# Designing a minibinder for 3-hydroxyanthranilate 3,4-dioxygenase

How does a small helical protein grip a surface made largely of loops and prolines? Proline offers a nonpolar ring and a carbonyl oxygen, but no backbone NH, so a binder has to fit greasy shapes and satisfy polar main-chain atoms within the same small space. This is the problem at our site on 3-hydroxyanthranilate 3,4-dioxygenase from Flavobacteriales.

Target sequence: MNKVLLKQWIQDHQLDLKPPVGNKVIVDNEDMLVMAVGGPNARLDYHYNETPEFFYQIKGDLHLHLQVNGVHKEVILGDEELFLLDARVPHLPQRSAGSIGLVIELKRNENQKDGLLWFCPKCNSKVYEEYFGLKDIEKDFHAVFNKFYNSEALRTCKNCGAVHPKP

The starting design is a minibinder of 67 residues: MRGYTAENITLKQMNELWEEFWEAYEKYKDSPDGPRMFFLLGQVQFTSDKEKKLKLFEELEELVESQ

Modelled complex:
């Protein structure tokens, strides 16, 4: 167990906090994952965890999009603001250029799943969702991304007929 | 891709390529190709495979040159 001088740590790893990498683990133990995350990011998918997630902005803006009981909500965090996201709330962080934040996640046990979700850009209905035990984050997410974006049927909103873009 | 290979590209060079194409995306985001530029930039961020990142940057470069 060692303390970290966060300001110096960020300076020492600043290239990892810029795109295309954009994030780096500060602490990883059996209970918690603490990461620094920089912007911007180019994503439209929502994430889902069965554990809470803590957000703190060191500098710059985070626009955190949430889906709460079928309603889109936005929480904007600027410098030195923090937010505790409840478990099982779909969320999409959209980070400003030059921004740096902390994200703290709890480690999931074998019975807990992560999820990826997409919501209709026109009516905000859920378009697709998939849940998985997260064993290899890049492989699991890549498989779900390929499945979703390669299928017009999956990208089609069953409520209004709008098709989630495949660029 | 600019003479880069997965073996020789540095993290700083990778950051600079990303920044170049992000700026191009912001310039052309309202064009018909804007959504594709955004998607390709996201795919570069998502993969850890440098060869795949470079191929995605090649697609981005072709798209920007067609503007």
């Amino acid at each position: 167990m060692n303390k970290v001088l966060l300001k110096q740590w960020i300076q020492d790893h600043q290239l990892d906090l810029k795109p295309p990498v954009g994030n780096k683990v500060i602490v990883d133990n059996e209970d918690m994952l603490v990461m620094a995350v920089g912007g911007p990011n180019a994503r439209l998918d929502y994430h889902y965890n069965e554990t809470p997630e803590f957000f703190y902005q060191i500098k710059g803006d985070l626009h955190l999009h949430l889906q709460v009981n079928g309603v889109h909500k936005e929480v904007i965090l600027g410098d030195e603001e923090l937010f505790l996201l409840d478990a099982r709330v779909p969320h999409l962080p959209q980070r400003s250029a030059g921004s740096i934040g902390l994200v703290i996640e709890l480690k999931r046990n074998e019975n807990q799943k992560d999820g990826l979700l997409w919501f209709c850009p026109k009516c905000n209905s859920k378009v697709y969702e998939e849940y998985f035990g997260l064993k290899d984050i890049e492989k699991d997410f890549h498989a779900v991304f390929n499945k979703f974006y390669n299928s017009e049927a999956l990208r089609t909103c069953k409520n209004c007929g709008a098709v989630h873009p495949k660029p | 891709m600019r003479g880069y290979t997965a073996e020789n590209i540095t993290l700083k060079q990778m950051n600079e390529l990303w920044e170049e194409f992000w700026e191009a995306y912001e310039k052309y985001k309202d064009s018909p190709d804007g959504p594709r530029m955004f998607f390709l930039l996201g795919q570069v961020q998502f993969t850890s495979d440098k060869e795949k990142k470079l191929k995605l940057f090649e697609e981005l470069e072709e798209l920007v040159e067609s503007q």

All structures and binding outcomes here come from computation, and none has been measured.

The binder's first helix lies against target L15, D16 and the prolines P19, P20 and P40. Its second helix meets the target loop from P40 to L44, a helical face bearing F141, H142, F145 and Y149, and the end of the chain at P167. The binder loop that follows reaches target E138. Each variant is made from the best design so far and compared with it.

## The end of helix 2 and the adjoining loop

We begin with Q45->E. Binder Q45 packs against target P20 and N41 and hydrogen-bonds to the backbone of P40 and A42. By the model's reckoning, the variant is a far weaker binder than the starting design, and it has no reliable placement on the target. Glutamate has nearly the shape of glutamine, but it carries a negative charge and lacks the amide NH2. Since the backbone of target P40 can only accept a hydrogen bond, the missing donor is a likely cause. We keep Q45.

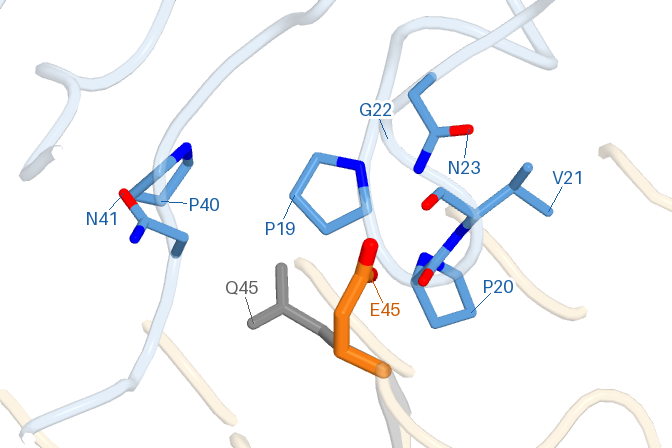
Q45->E laid onto the earlier design's pose near target P20, P40 and N41, with the old side chain in gray, the new one in orange and target residues in blue. The close-ups each come from a single predicted structure, whose polar contacts are dashed; the text follows the consensus of the predictions, so the two can differ.

Next is T47->A, in the loop after helix 2, where the threonine hydrogen-bonds to target E138. In this model, the edit appears to leave the binder worse at binding the target. Alanine makes no lasting contact, and binder F38 also loses its packing against target R43. A methyl group cannot replace a hydroxyl as partner to a carboxylate, which may account for the cost in this design. T47 stays.

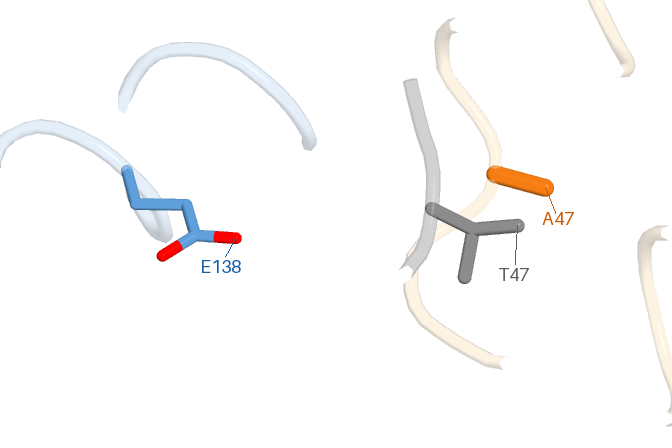
T47->A beside target E138.

## Around the target's prolines

On helix 1, binder N15 hydrogen-bonds to the backbone of target L15, and the next variant carries N15->L. What the edit does, basically, is reduce predicted binding by a large margin. The model cannot place this variant with confidence. Leucine is close to asparagine in size but entirely nonpolar, so it would presumably cover a backbone group without satisfying it. The asparagine is retained.

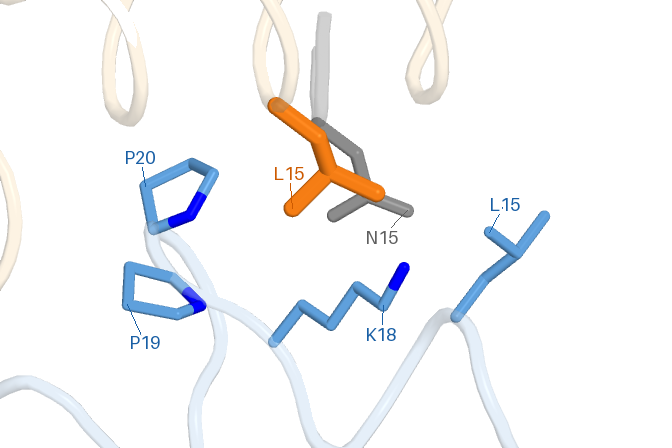
N15->L with target L15, K18, P19 and P20.

Its neighbor, binder M14, rests on target P20. Here the edit is M14->F. Our calculations indicate that it strongly disfavors complex formation, and no dependable pose emerges. Both side chains are hydrophobic, so shape is the likelier issue: methionine can bend around a proline, whereas a rigid, wider ring may not fit. We keep M14.

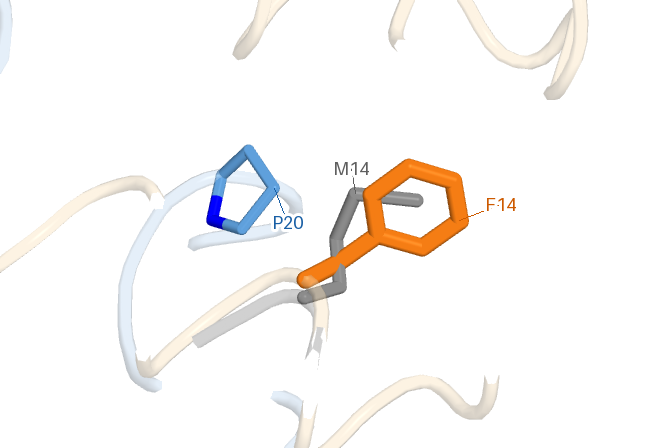
M14->F laid onto the earlier design's pose, next to target P20.

N15->D returns to the asparagine that bonds to the backbone of target L15. With aspartate in place, predicted binding falls steeply, and the binder's position is again uncertain. Leucine and aspartate differ greatly in polarity, yet neither side chain can donate a hydrogen bond. Together they suggest that the amide NH2 is what matters here, and N15 remains.

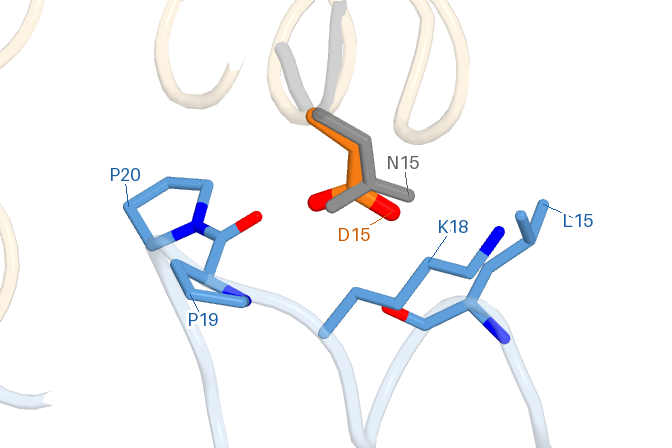
N15->D laid onto the earlier design's pose, with target L15, K18, P19 and P20.

Across on helix 2, binder G42 only grazes target A42, and G42->I puts a branched side chain there. The model rates this variant a far weaker binder than the best design so far and finds no convincing arrangement for the complex. Glycine may allow the helix to approach the target loop closely, leaving no room for isoleucine. A residue with little contact can still matter for being small, and G42 is kept.

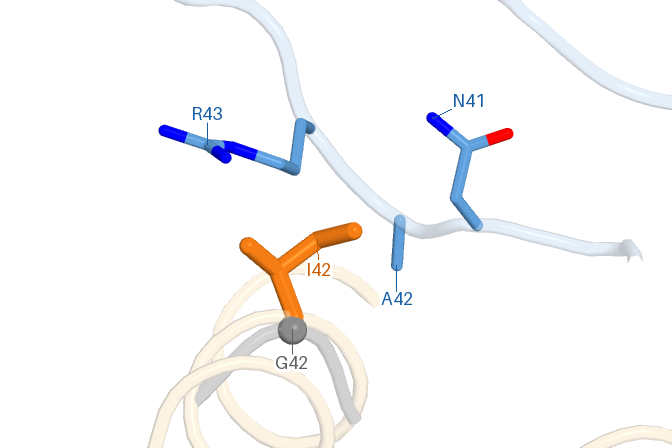
G42->I laid onto the earlier design's pose, facing target N41, A42 and R43.

Binder W18 packs against target P19 and P20. The edit W18->F keeps an aromatic ring but makes it smaller. In this model, it appears to leave the binder worse at binding, with no trustworthy pose to inspect. Proline rings pack well against aromatic faces, and the broad indole probably covers these prolines better than a phenyl ring can. The tryptophan stays.

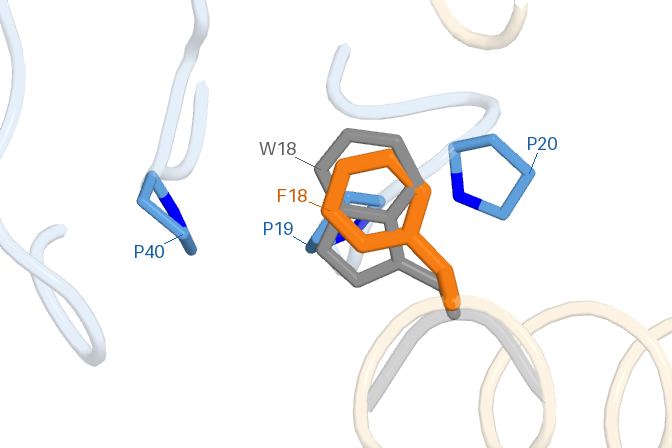
W18->F with target P19, P20 and P40.

## Helix 3

K52->E reverses a charge on the binder's third helix, where the lysine has no persistent contact with the target. What this does is boost predicted binding. The glutamate has no persistent contact either, so the contacts do not explain the gain; longer-range electrostatics or an effect on the binder's own fold are only possibilities. This variant becomes the best design so far, and E52 is carried forward.

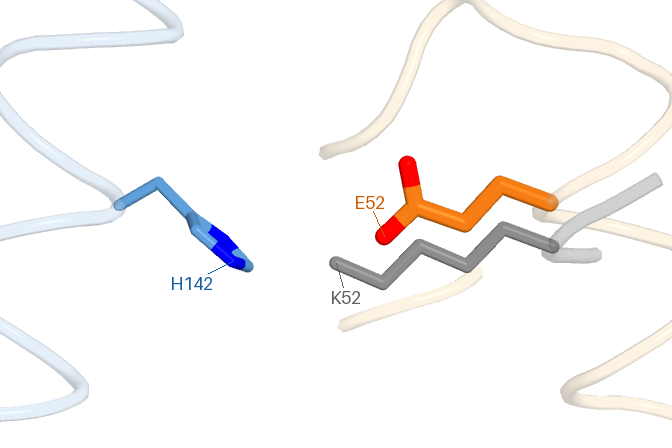
K52->E with target H142.

## Along the binding face of helices 1 and 2

Q45->E now comes up on the E52 background. As before, the glutamine packs against target P20 and N41 and bonds to the backbone of P40 and A42. The calculations again indicate that the edit strongly disfavors the complex, but this time there is a pose to examine. Glutamate keeps the packing and the bond to target A42, while the bond to P40 disappears. That supports the inference that the proline's carbonyl needs a donor, and we keep Q45.

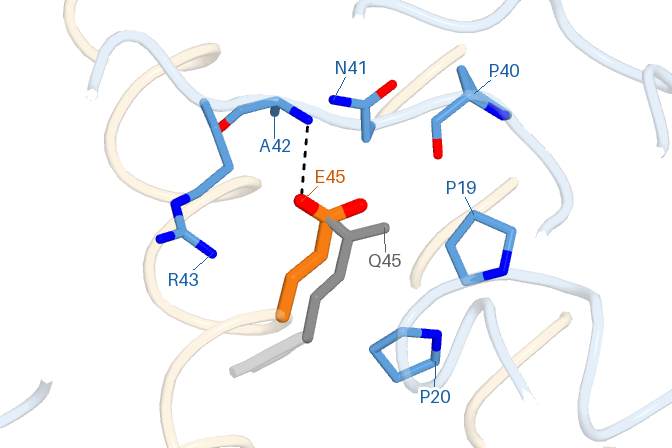
Q45->E among target P20, P40, N41 and A42.

In the best design so far, binder R36 packs against target P167 and hydrogen-bonds to its backbone. R36->G removes the side chain altogether. With glycine in place, predicted binding drops sharply. The hydrogen bond is gone, and only a glancing contact with P167 is left. Arginine's reach and donor groups probably help hold the end of the target chain, and glycine may also loosen the helix. R36 is retained.

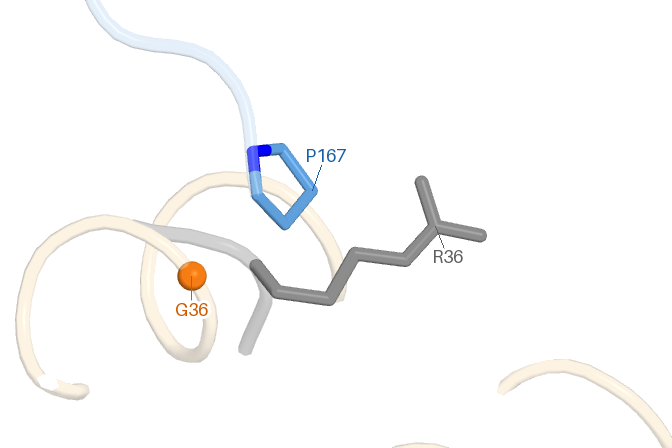
R36->G beside target P167.

Binder F38 lies against target A42, R43 and L44, and the next edit is F38->D. By the model's reckoning, this is a far weaker binder than the best design so far, and it cannot be positioned reliably. Aspartate is probably too short to supply the packing, and it would bring a negative charge close to the loop's carbonyls. The edit is dropped.

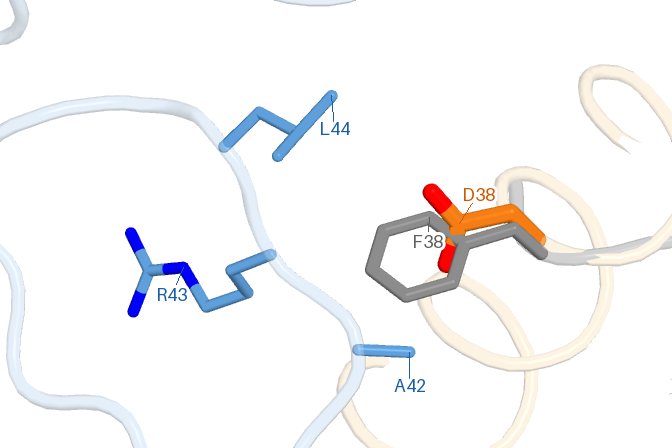
F38->D laid onto the earlier design's pose, with target A42, R43 and L44.

R36->S puts a small polar residue in place of the arginine that packs on and bonds to target P167. In this model, it appears to leave the binder much worse at binding. The pose shifts, and serine now packs against target H142 and hydrogen-bonds to H142 and N146. Elsewhere, binder N15 loses a bond to the backbone of target P19, binder W18 loses contact with target P40, and binder S48 loses a bond to target E138. New hydrogen bonds evidently need not mean a better complex. Like glycine, serine seems too short to do arginine's job at P167, so R36 stays.

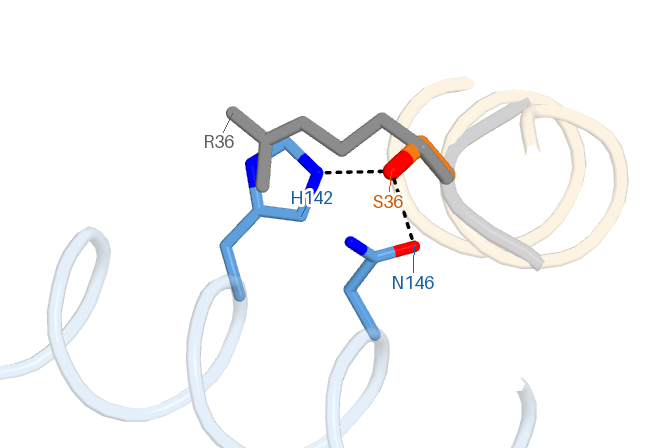
R36->S with target H142 and N146, the old binder laid onto the new pose.

Binder W18, which in the best design so far spans target P19, P20 and P40, is next changed by W18->L. The predicted effect is a large reduction in binding. The binder adopts a different pose, in which leucine has no sustained contact with the target. Taken with the phenylalanine variant, this suggests that hydrophobicity alone is insufficient and that the prolines favor a large, flat ring. We keep W18.

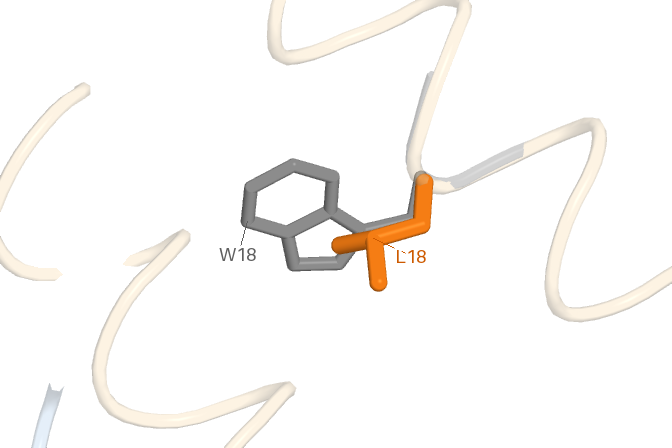
W18->L, with the old binder laid onto the new pose and no target residue close enough to be drawn.

F38->R revisits the phenylalanine that covers target A42, R43 and L44. Our calculations indicate that the edit favors complex formation. Arginine still packs against target A42 and L44, and it adds hydrogen bonds to Q94 and to the backbone of N41 and A42. Binder W22 gains contact with target A42, and binder F46 with target R43. The likely reason is that arginine's long stem preserves much of the packing while its tip donates hydrogen bonds; aspartate offers neither. This is now the best design so far, with R38 and E52.

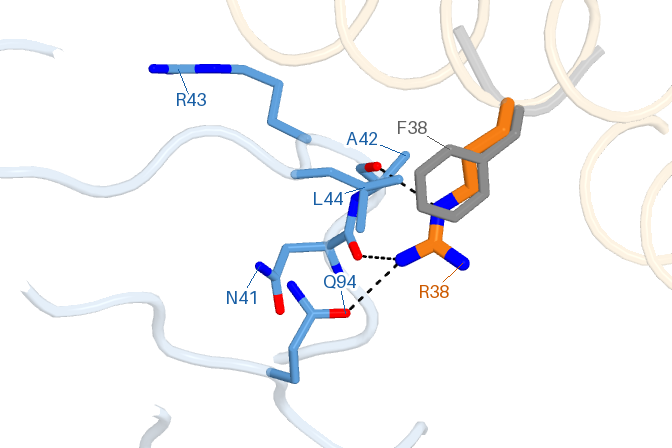
F38->R with target N41, A42, R43, L44 and Q94.

The adjacent binder residue, F39, packs against target Y149 and P167. With F39->V in place, predicted binding rises. Valine keeps those contacts and also touches target P165, while binder L40 and Q43 now reach target P167. Farther along, binder F46 loses its packing on target E138, and T47 and the S48 backbone lose their hydrogen bonds to it. A smaller side chain plausibly lets the end of the target chain settle closer to helix 2. Notice that T47's bond, apparently useful earlier, can be given up in this arrangement. V39 joins R38 and E52 in the best design so far.

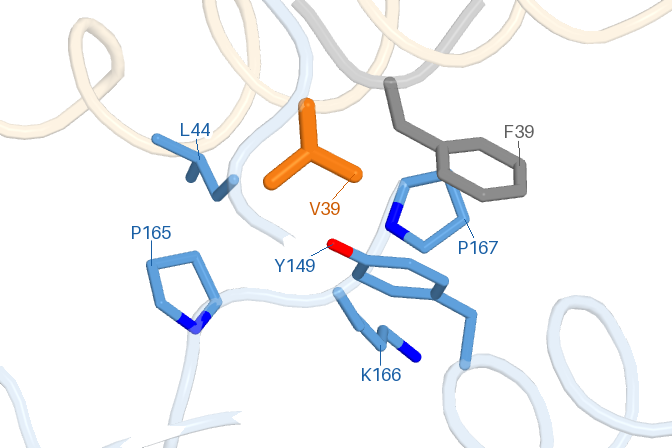
F39->V with target L44, Y149, P165, K166 and P167.

Binder F46 now packs against target R43, F141, H142 and F145, and F46->T replaces it with a small polar residue. By the model's reckoning, the variant is about as good a binder as the best design so far. Threonine touches only target F145. The contacts do not explain why losing so much packing costs so little, though the rest of the interface may suffice to hold the pose. With no clear gain, F46 stays.

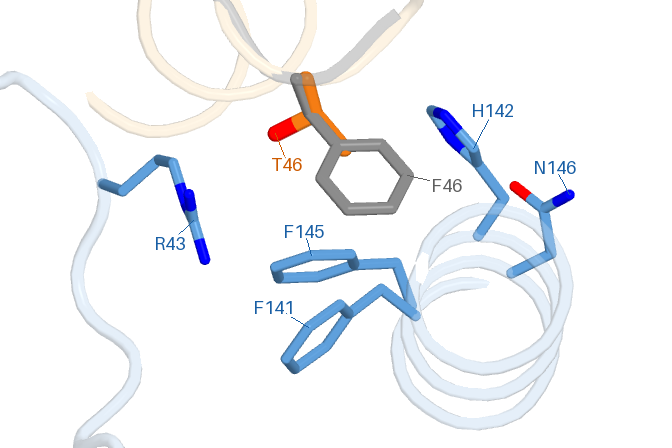
F46->T with target R43, F141, H142 and F145.

On helix 1, binder W22 lies against target P40 and A42, and the edit is W22->Y. In this model, it appears to leave the binder no better or worse at binding. Tyrosine keeps the contact with target P40 but not A42, and binder R38 loses its bond to the backbone of target N41. An aromatic face against the proline may be enough at this position. The edit is not carried forward.

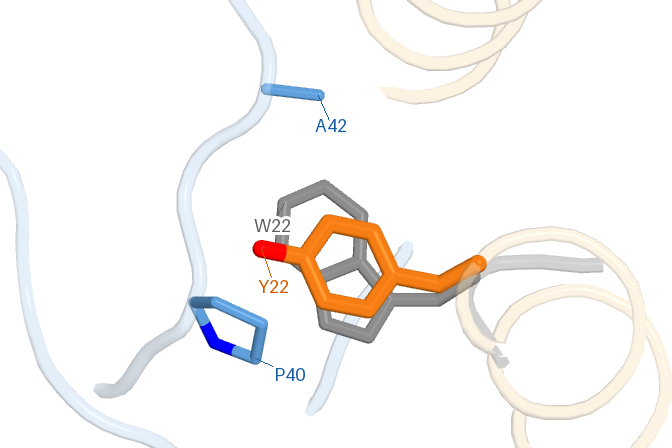
W22->Y with target P40 and A42.

## What this target wants from a binder

The best design overall carries F38->R + F39->V + K52->E. It has a confidently modelled interface and is predicted to bind far better than the starting design.

Final sequence: MRGYTAENITLKQMNELWEEFWEAYEKYKDSPDGPRMRVLLGQVQFTSDKEEKLKLFEELEELVESQ

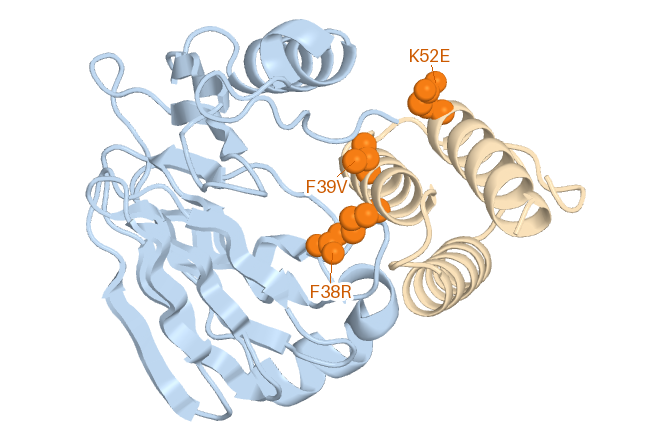
The whole final complex, with the target in pale blue, the binder in pale orange and the side chains that differ from the start as orange spheres.

The predictions favor fitted nonpolar cover for the target's prolines. On the binder, that means a broad tryptophan at 18, a flexible methionine at 14 and a compact valine at 39, near the end of the target chain. Glycine at 42 probably leaves room for close approach. Tyrosine serves about as well as tryptophan at 22, and threonine about as well as phenylalanine at 46.

They also favor side chains that can donate hydrogen bonds to exposed target backbone. Binder N15 serves target L15 and P19, binder Q45 serves target P40 and A42, and binder R38 serves target N41 and A42 as well as Q94. A long arginine at binder position 36 is preferred against target P167. Glutamate is preferred to lysine at 52 for reasons the contacts leave open, and the value of bonding to target E138 seems to depend on the rest of the interface.

What the predictions argue against is a carboxylate at binder position 15, 38 or 45, leucine at 15, added bulk at 14 or 42, and a smaller side chain at 18 or 36.